Q: What are the target and the starting design?

A: The target is a stress-response A/B barrel domain-containing protein from Nautiliaceae, possibly just one domain of it: MIKHVVIFKTQKNAPLNEFKKRIEDLKIYIKEIKSIEVGIDIRFDKNPSDFCVITKVENIKDLEIYATHPKHLEVIEFIKPYIKERCVVDYEK

The starting binder is a nanobody: QVQLVESGGGSAQPGGSLRLSCAVSGSGFYRVSLGWFRQAPGKQRELVARITVSSGEINYADSVKGRFTISRDNGWNTVYLQSNSLKPEDSAVYYCNVLAYDERTMDVYSYWGQGTQVTVSS

Folding the sequences together gives this model.
Amino acid sequence: MIKHVVIFKTQKNAPLNEFKKRIEDLKIYIKEIKSIEVGIDIRFDKNPSDFCVITKVENIKDLEIYATHPKHLEVIEFIKPYIKERCVVDYEK
Amino acid sequence: QVQLVESGGGSAQPGGSLRLSCAVSGSGFYRVSLGWFRQAPGKQRELVARITVSSGEINYADSVKGRFTISRDNGWNTVYLQSNSLKPEDSAVYYCNVLAYDERTMDVYSYWGQGTQVTVSS
């Protein structure tokens, strides 16, 4: 199993709850998603990120299928205007 | 960043066959689709065949269905076009095409090979 963890910083007034809904709904369309969760920051530390996406897939091949899936790319196109920074870690569980 | 190298073009008789290959190299991107387009002199570039990586779906132009077969290696580093039952109207420059998703820019980019000539005698 692979955990794909992405952390985003966004523009002010990014519609984070709508991001959460659209991203988590990807499970409906992408069978390779074993689990998907969006977390929105609640602590507001000194330089916080704004939200994260935690995606579980079986292997690297399935991560590639997820990343390039048309429904995923549609969501990426929607969120992209609001994204200032992106970082990622992929690890085996 | 993405590099495409085509091979396998050349001359054929009507009813003949050619196998085109395209080596796809580079790093820092995911392959969204791989395919072949063609352009005859004075014509617009047109789709011949495409494989969508996420689904494995294959799309052919109507003019080549049943005659051409697109395929790829397991690693998606080479895409092939087996072109059978060639006709004079198949004469064109054939271009390899890759749609590549770059996670850093969050954009999809289209990359093209230099082209390989296919000529079917009339």
């Amino acid at each position: 199993m692979i955990k794909h963890v992405v952390i985003f910083k966004t523009q002010k007034n990014a519609p984070l709850n709508e991001f959460k809904k659209r991203i988590e709904d990807l499970k409906i369309y992408i069978k390779e998603i074993k689990s998907i969760e969006v977390g929105i920051d609640i602590r507001f530390d000194k330089n916080p990120s704004d939200f994260c996406v935690i995606t579980k897939v079986e292997n690297i091949k399935d991560l590639e299928i997820y990343a390039t899936h048309p429904k995923h790319l549609e969501v990426i196109e929607f969120i992209k205007p609001y994204i200032k920074e992106r970082c990622v870690v992929d690890y085996e569980k | 960043q993405v590099q495409l190298v085509e091979s396998g073009g050349g001359s054929a008789q009507p009813g003949g066959s050619l196998r085109l290959s395209c080596a796809v190299s580079g790093s820092g991107f995911y392959r969204v689709s791989l395919g072949w387009f063609r352009q005859a002199p004075g014509k617009q570039r047109e789709l011949v065949a495409r494989i969508t990586v996420s689904s494995g779906e294959i799309n052919y132009a109507d003019s080549v269905k049943g005659r051409f077969t697109i395929s790829r290696d397991n690693g998606w580093n080479t895409v092939y076009l087996q072109s059978n039952s060639l006709k004079p109207e198949d004469s064109a420059v054939y271009y390899c095409n890759v749609l590549a998703y770059d996670e850093r820019t969050m954009d999809v980019y289209s990359y093209w090979g230099q082209g390989t000539q296919v000529t079917v005698s009339s």

Numbering runs sequentially along each chain, without an antibody scheme. All structures and binding changes here come from computational prediction, and none is measured.

Q: How does the nanobody sit?

A: It lies along a mostly helical surface. In CDR1, Y30 rests against target E64, A67 and T68, and V32 against T68 and L73. In CDR3, Y101 covers target L73 and I76, while M106 nestles among F8, I76, I79, K80, I83 and R86. Binder E103 and D107 form salt bridges with target R86 and K80, respectively.

Q: Does S54I compromise binding relative to the starting design?

A: Yes, severely, in the prediction. This CDR2 serine only grazes target I65, T68, H69 and P70, yet with isoleucine no reliable pose emerges. A bulky, branched side chain may not fit there.

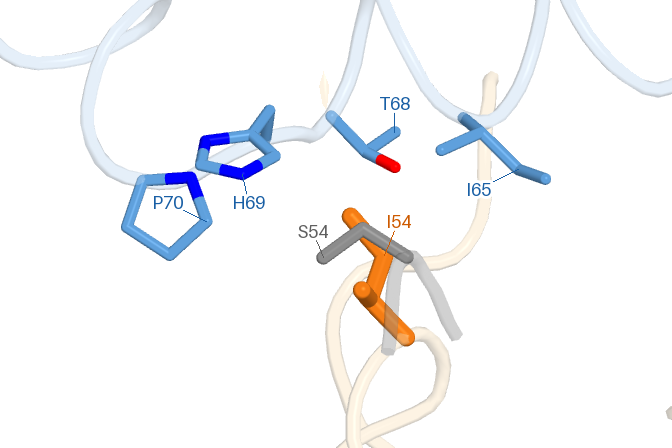
S54I near target I65, T68, H69 and P70, with the old side chain gray, the new one orange and target residues blue. These views use one predicted model apiece and draw its polar contacts as dashes; only those that persist from model to model count as bonds in the text.

Q: Suppose someone swapped in Y30N. Would that be an upgrade?

A: No, a predicted downgrade. Asparagine keeps the contact with target T68 but gives up E64 and A67, and binder E103 stops packing against target R86. A short amide probably cannot cover the helix as a ring does.

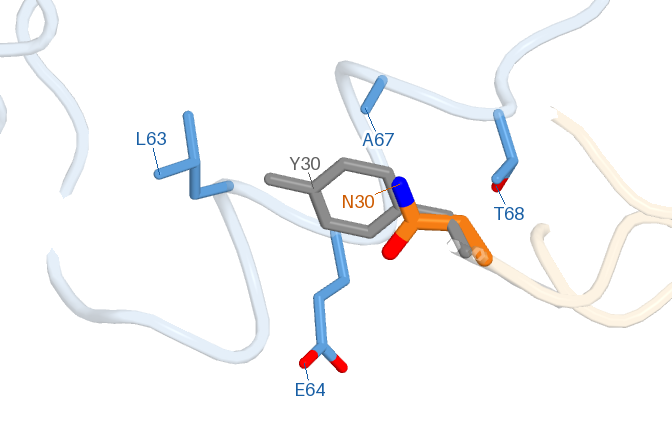
Y30N beside target L63, E64, A67 and T68.

Q: Suppose D107Y were introduced. What would happen to binding?

A: It would probably weaken sharply. The aspartate pairs with target K80, and with tyrosine the binder finds no convincing placement. Losing the negative charge is a plausible cause, though added bulk could also matter.

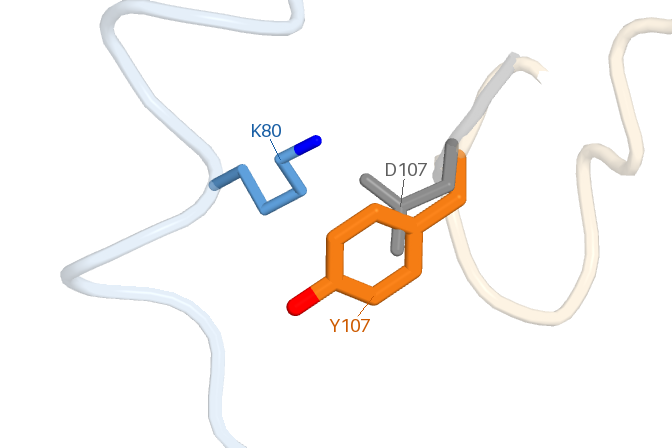
D107Y beside target K80.

Q: Where does the Y101R variant stand relative to the best design so far?

A: Far behind in predicted binding. Tyrosine lies on the hydrophobic target residues L73 and I76, whereas arginine yields no dependable pose. Its charged, flexible side chain seems a poor substitute for a ring on that patch.

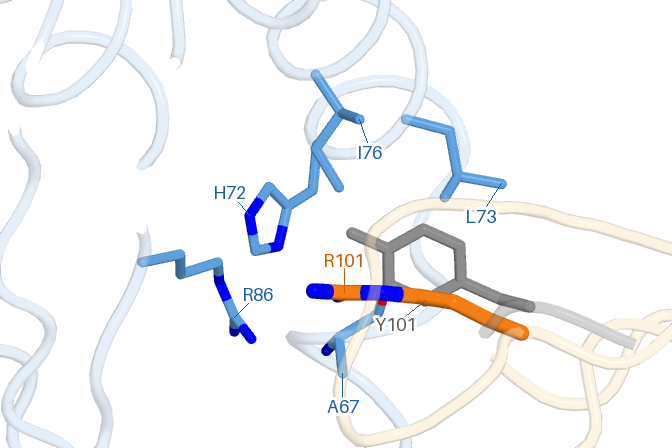
Y101R among target A67, H72, L73, I76 and R86.

Q: Suppose M106F were present. Would this become a poorer binder?

A: Yes, a much poorer one is expected, with no settled pose. Methionine can bend into the space around target F8, I76, I79 and I83. Phenylalanine is hydrophobic too, but perhaps too wide and rigid.

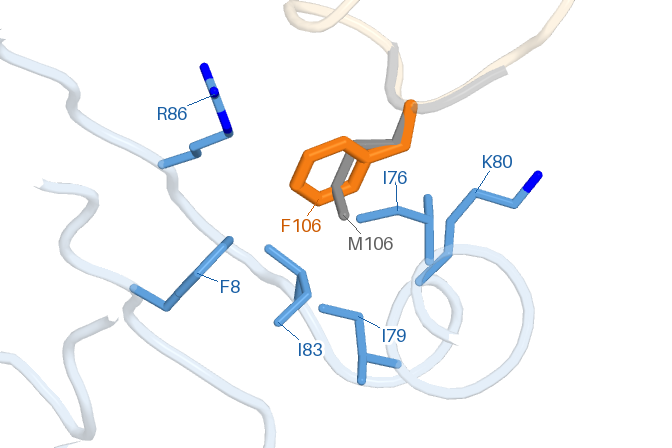
M106F among target F8, I76, I79, K80, I83 and R86.

Q: Does I58T compromise binding?

A: No, it is predicted to roughly match the best design so far. Neither isoleucine nor threonine at this CDR2 position keeps steady contact with the target, which may explain the indifference. The edit is not carried forward.

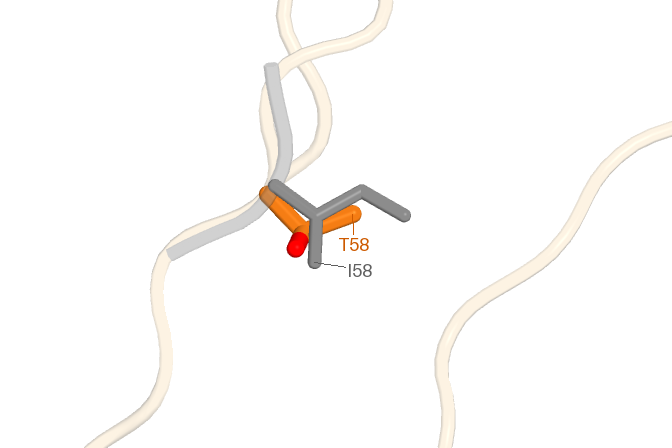
I58T, with no target residue close enough to draw.

Q: Would swapping in Y30G be an upgrade?

A: No, a downgrade in the model. Where tyrosine rests on target E64, A67 and T68, glycine merely brushes E64 and T68. As with asparagine, the missing ring surface is the likely cost.

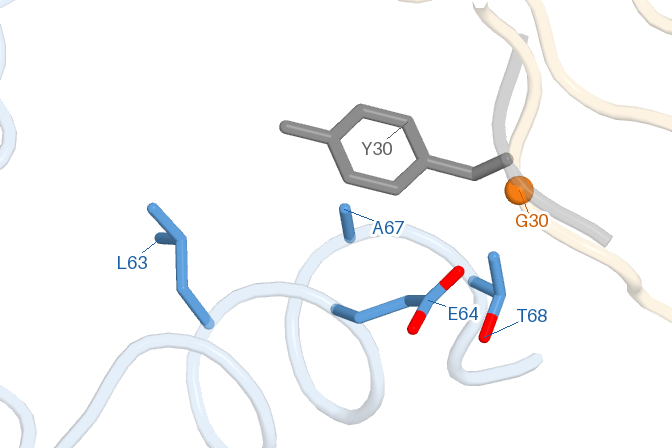
Y30G beside target L63, E64, A67 and T68.

Q: What would happen to binding if T105G were introduced?

A: It would likely fall steeply, and the pose becomes uncertain. This CDR3 threonine only skims target K80, so direct contacts explain little. Glycine might loosen the loop that positions binder M106 and D107.

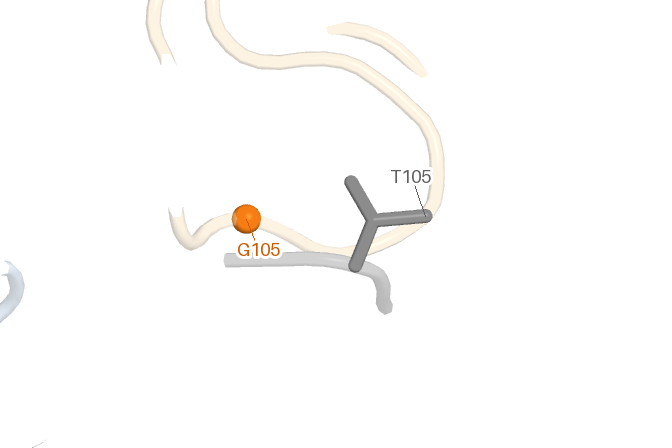
T105G laid onto the earlier design's pose, with no target residue close enough to draw.

Q: Where does the Y101V variant stand?

A: Far behind the best design so far, by prediction. Valine is hydrophobic, yet tyrosine's packing on target L73 and I76 gives way to no credible pose. The patch appears to need reach and breadth as well.

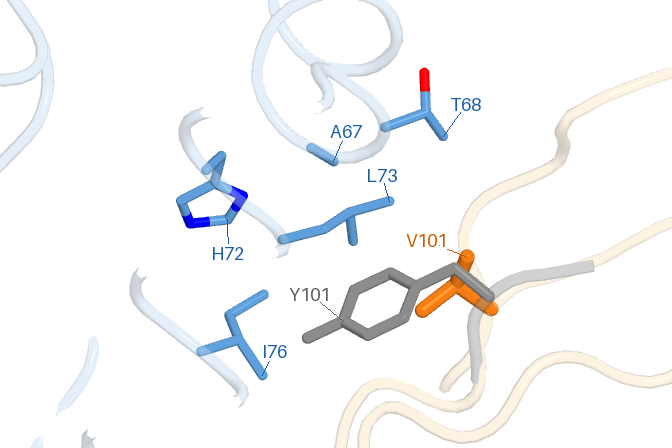
Y101V among target A67, T68, H72, L73 and I76.

Q: With Y30K present, would this be a poorer binder?

A: Yes, a far poorer one, as modelled. Lysine might seem a partner for target E64, but the binder no longer docks reliably. A slender, charged chain apparently cannot replace the ring lying on E64, A67 and T68.

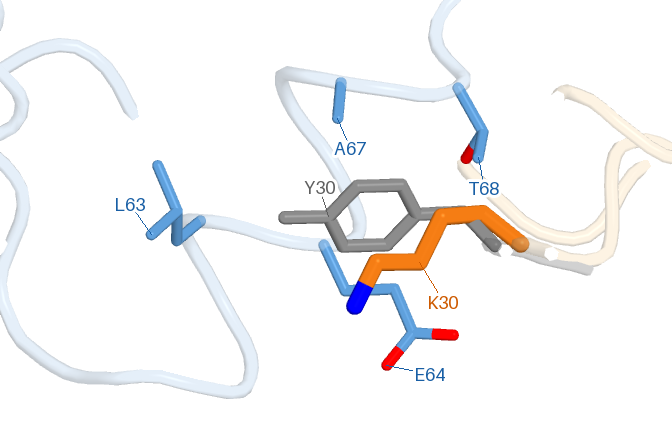
Y30K beside target L63, E64, A67 and T68.

Q: Does Y30F compromise binding?

A: No, it is a predicted improvement and becomes the best design so far. The ring keeps target E64 and A67 and trades T68 for L63. Binder R31 gains a backbone hydrogen bond and a salt bridge with target E64, although binder V32 loses L73. Dropping the hydroxyl may let the ring settle toward the leucine and reposition CDR1. The next variants carry F30.

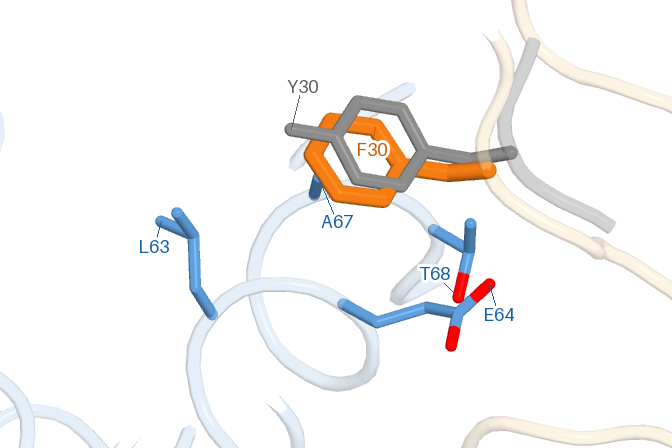
Y30F beside target L63, E64, A67 and T68.

Q: Suppose someone swapped in T105P. Would that be an upgrade?

A: No, a large predicted downgrade. Proline skims target K80 just as threonine does, and binder M106 even gains contact with target R86, so the contacts don't explain it. Since glycine also fares badly, this position may govern the shape of CDR3.

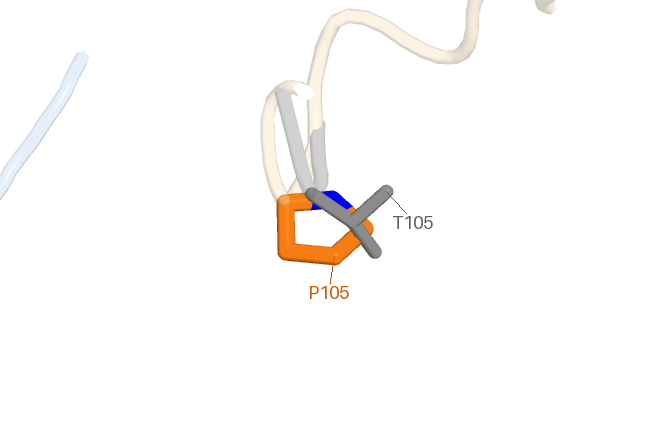
T105P, with no target residue close enough to draw.

Q: Suppose Y101G were introduced. What would happen to binding?

A: It would probably weaken drastically. Glycine removes the side chain covering target L73 and I76, and no trustworthy pose remains. Together with arginine and valine, this suggests the ring is an anchor.

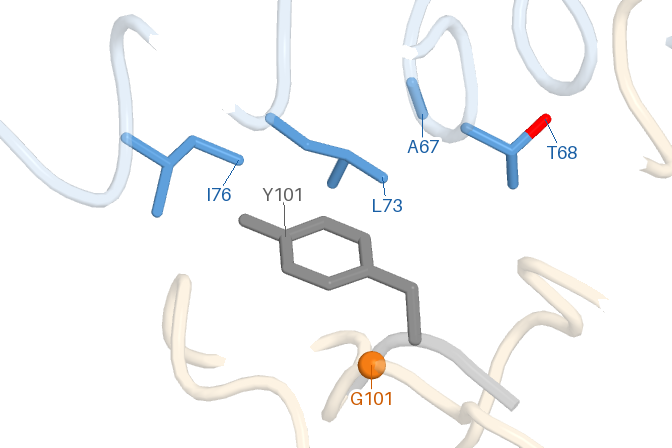
Y101G near target A67, T68, L73 and I76.

Q: Where does the E103Y variant stand?

A: Its computed binding is far behind the best design so far. Glutamate both packs against target R86 and forms a salt bridge with it, while tyrosine makes only a backbone hydrogen bond. Binder M106 picks up contact with R86, but that seemingly cannot make up for the lost charge pair.

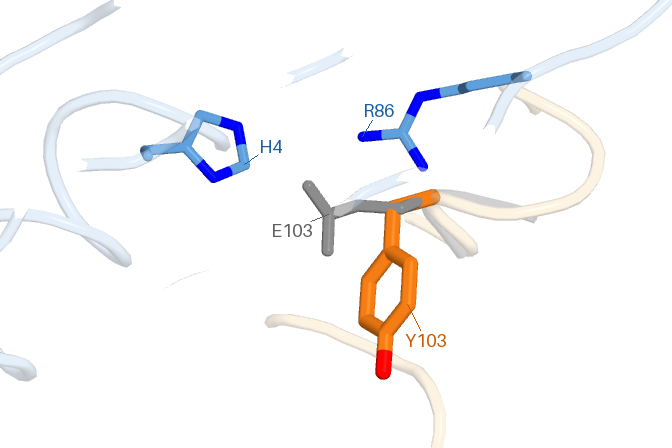
E103Y near target H4 and R86.

Q: Would M106I make this a poorer binder?

A: Yes, much poorer in the prediction. In the best design so far, methionine touches target I76, I79, K80 and I83, while isoleucine leaves the docking unresolved. It is similar in size but branched, so, as with phenylalanine, shape seems to be the problem.

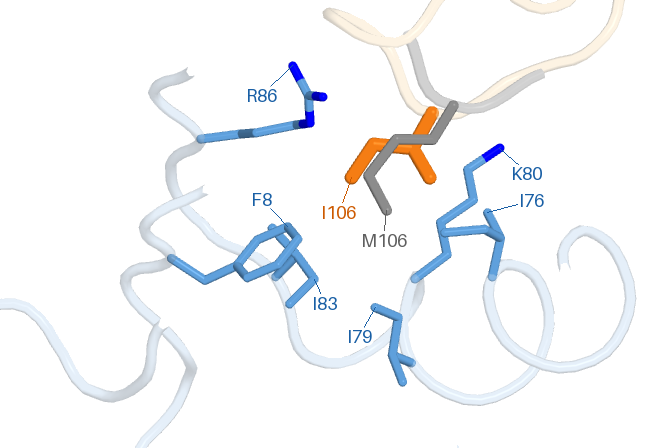
M106I among target F8, I76, I79, K80, I83 and R86.

Q: Does R31H compromise binding?

A: No, predicted binding improves, and the edit joins F30 in the best design so far. This CDR1 position keeps its backbone hydrogen bond to target E64, and another hydrogen bond replaces the salt bridge. Binder S54 also comes to rest on target H69. The more compact histidine may allow a closer fit that outweighs the lost charge.

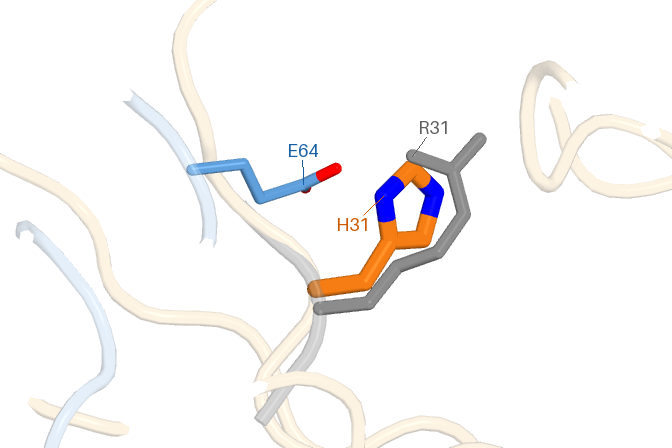
R31H beside target E64.

Q: Would swapping in S54G be an upgrade?

A: No, the model shows a large downgrade. Serine now sits against target H69, whereas glycine only grazes I65, T68, H69 and P70. With isoleucine also faring badly in the starting design, the site seems to want a small side chain rather than a bulky one or none.

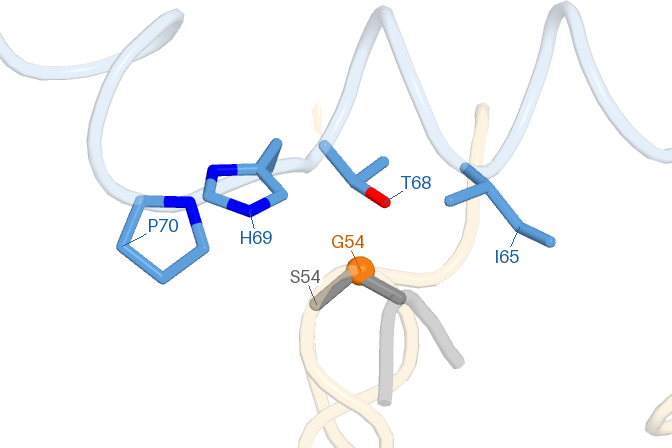
S54G near target I65, T68, H69 and P70.

Q: Which design is best overall?

A: The one carrying Y30F and R31H, predicted to bind far better than the start, with a confidently modelled interface: QVQLVESGGGSAQPGGSLRLSCAVSGSGFFHVSLGWFRQAPGKQRELVARITVSSGEINYADSVKGRFTISRDNGWNTVYLQSNSLKPEDSAVYYCNVLAYDERTMDVYSYWGQGTQVTVSS

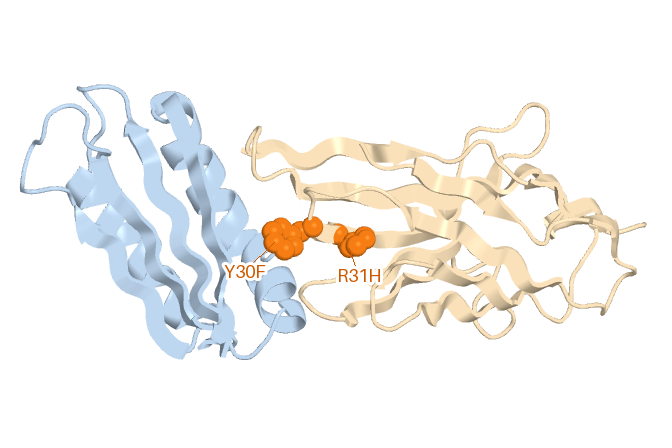
The final complex, with the target pale blue, the binder pale orange and the side chains that differ from the start as orange spheres.

Q: What does this target want from a binder?

A: In CDR1, the predictions favor phenylalanine at position 30, against target L63, E64 and A67, and histidine at 31, hydrogen bonding to E64. In CDR2, they favor a small serine at 54, against target H69, while 58 tolerates threonine.

In CDR3, they favor the Y101 ring over target L73 and I76, and a flexible, unbranched M106 among F8, I76, I79, K80 and I83. Acidic side chains at binder 103 and 107 suit target R86 and K80.

They argue against nonaromatic replacements at binder 30 and 101, a ring or branch at 106, and tyrosine in place of either acid. They also disfavor isoleucine or glycine at 54 and glycine or proline at 105, a reminder that a residue with little direct contact can still matter greatly.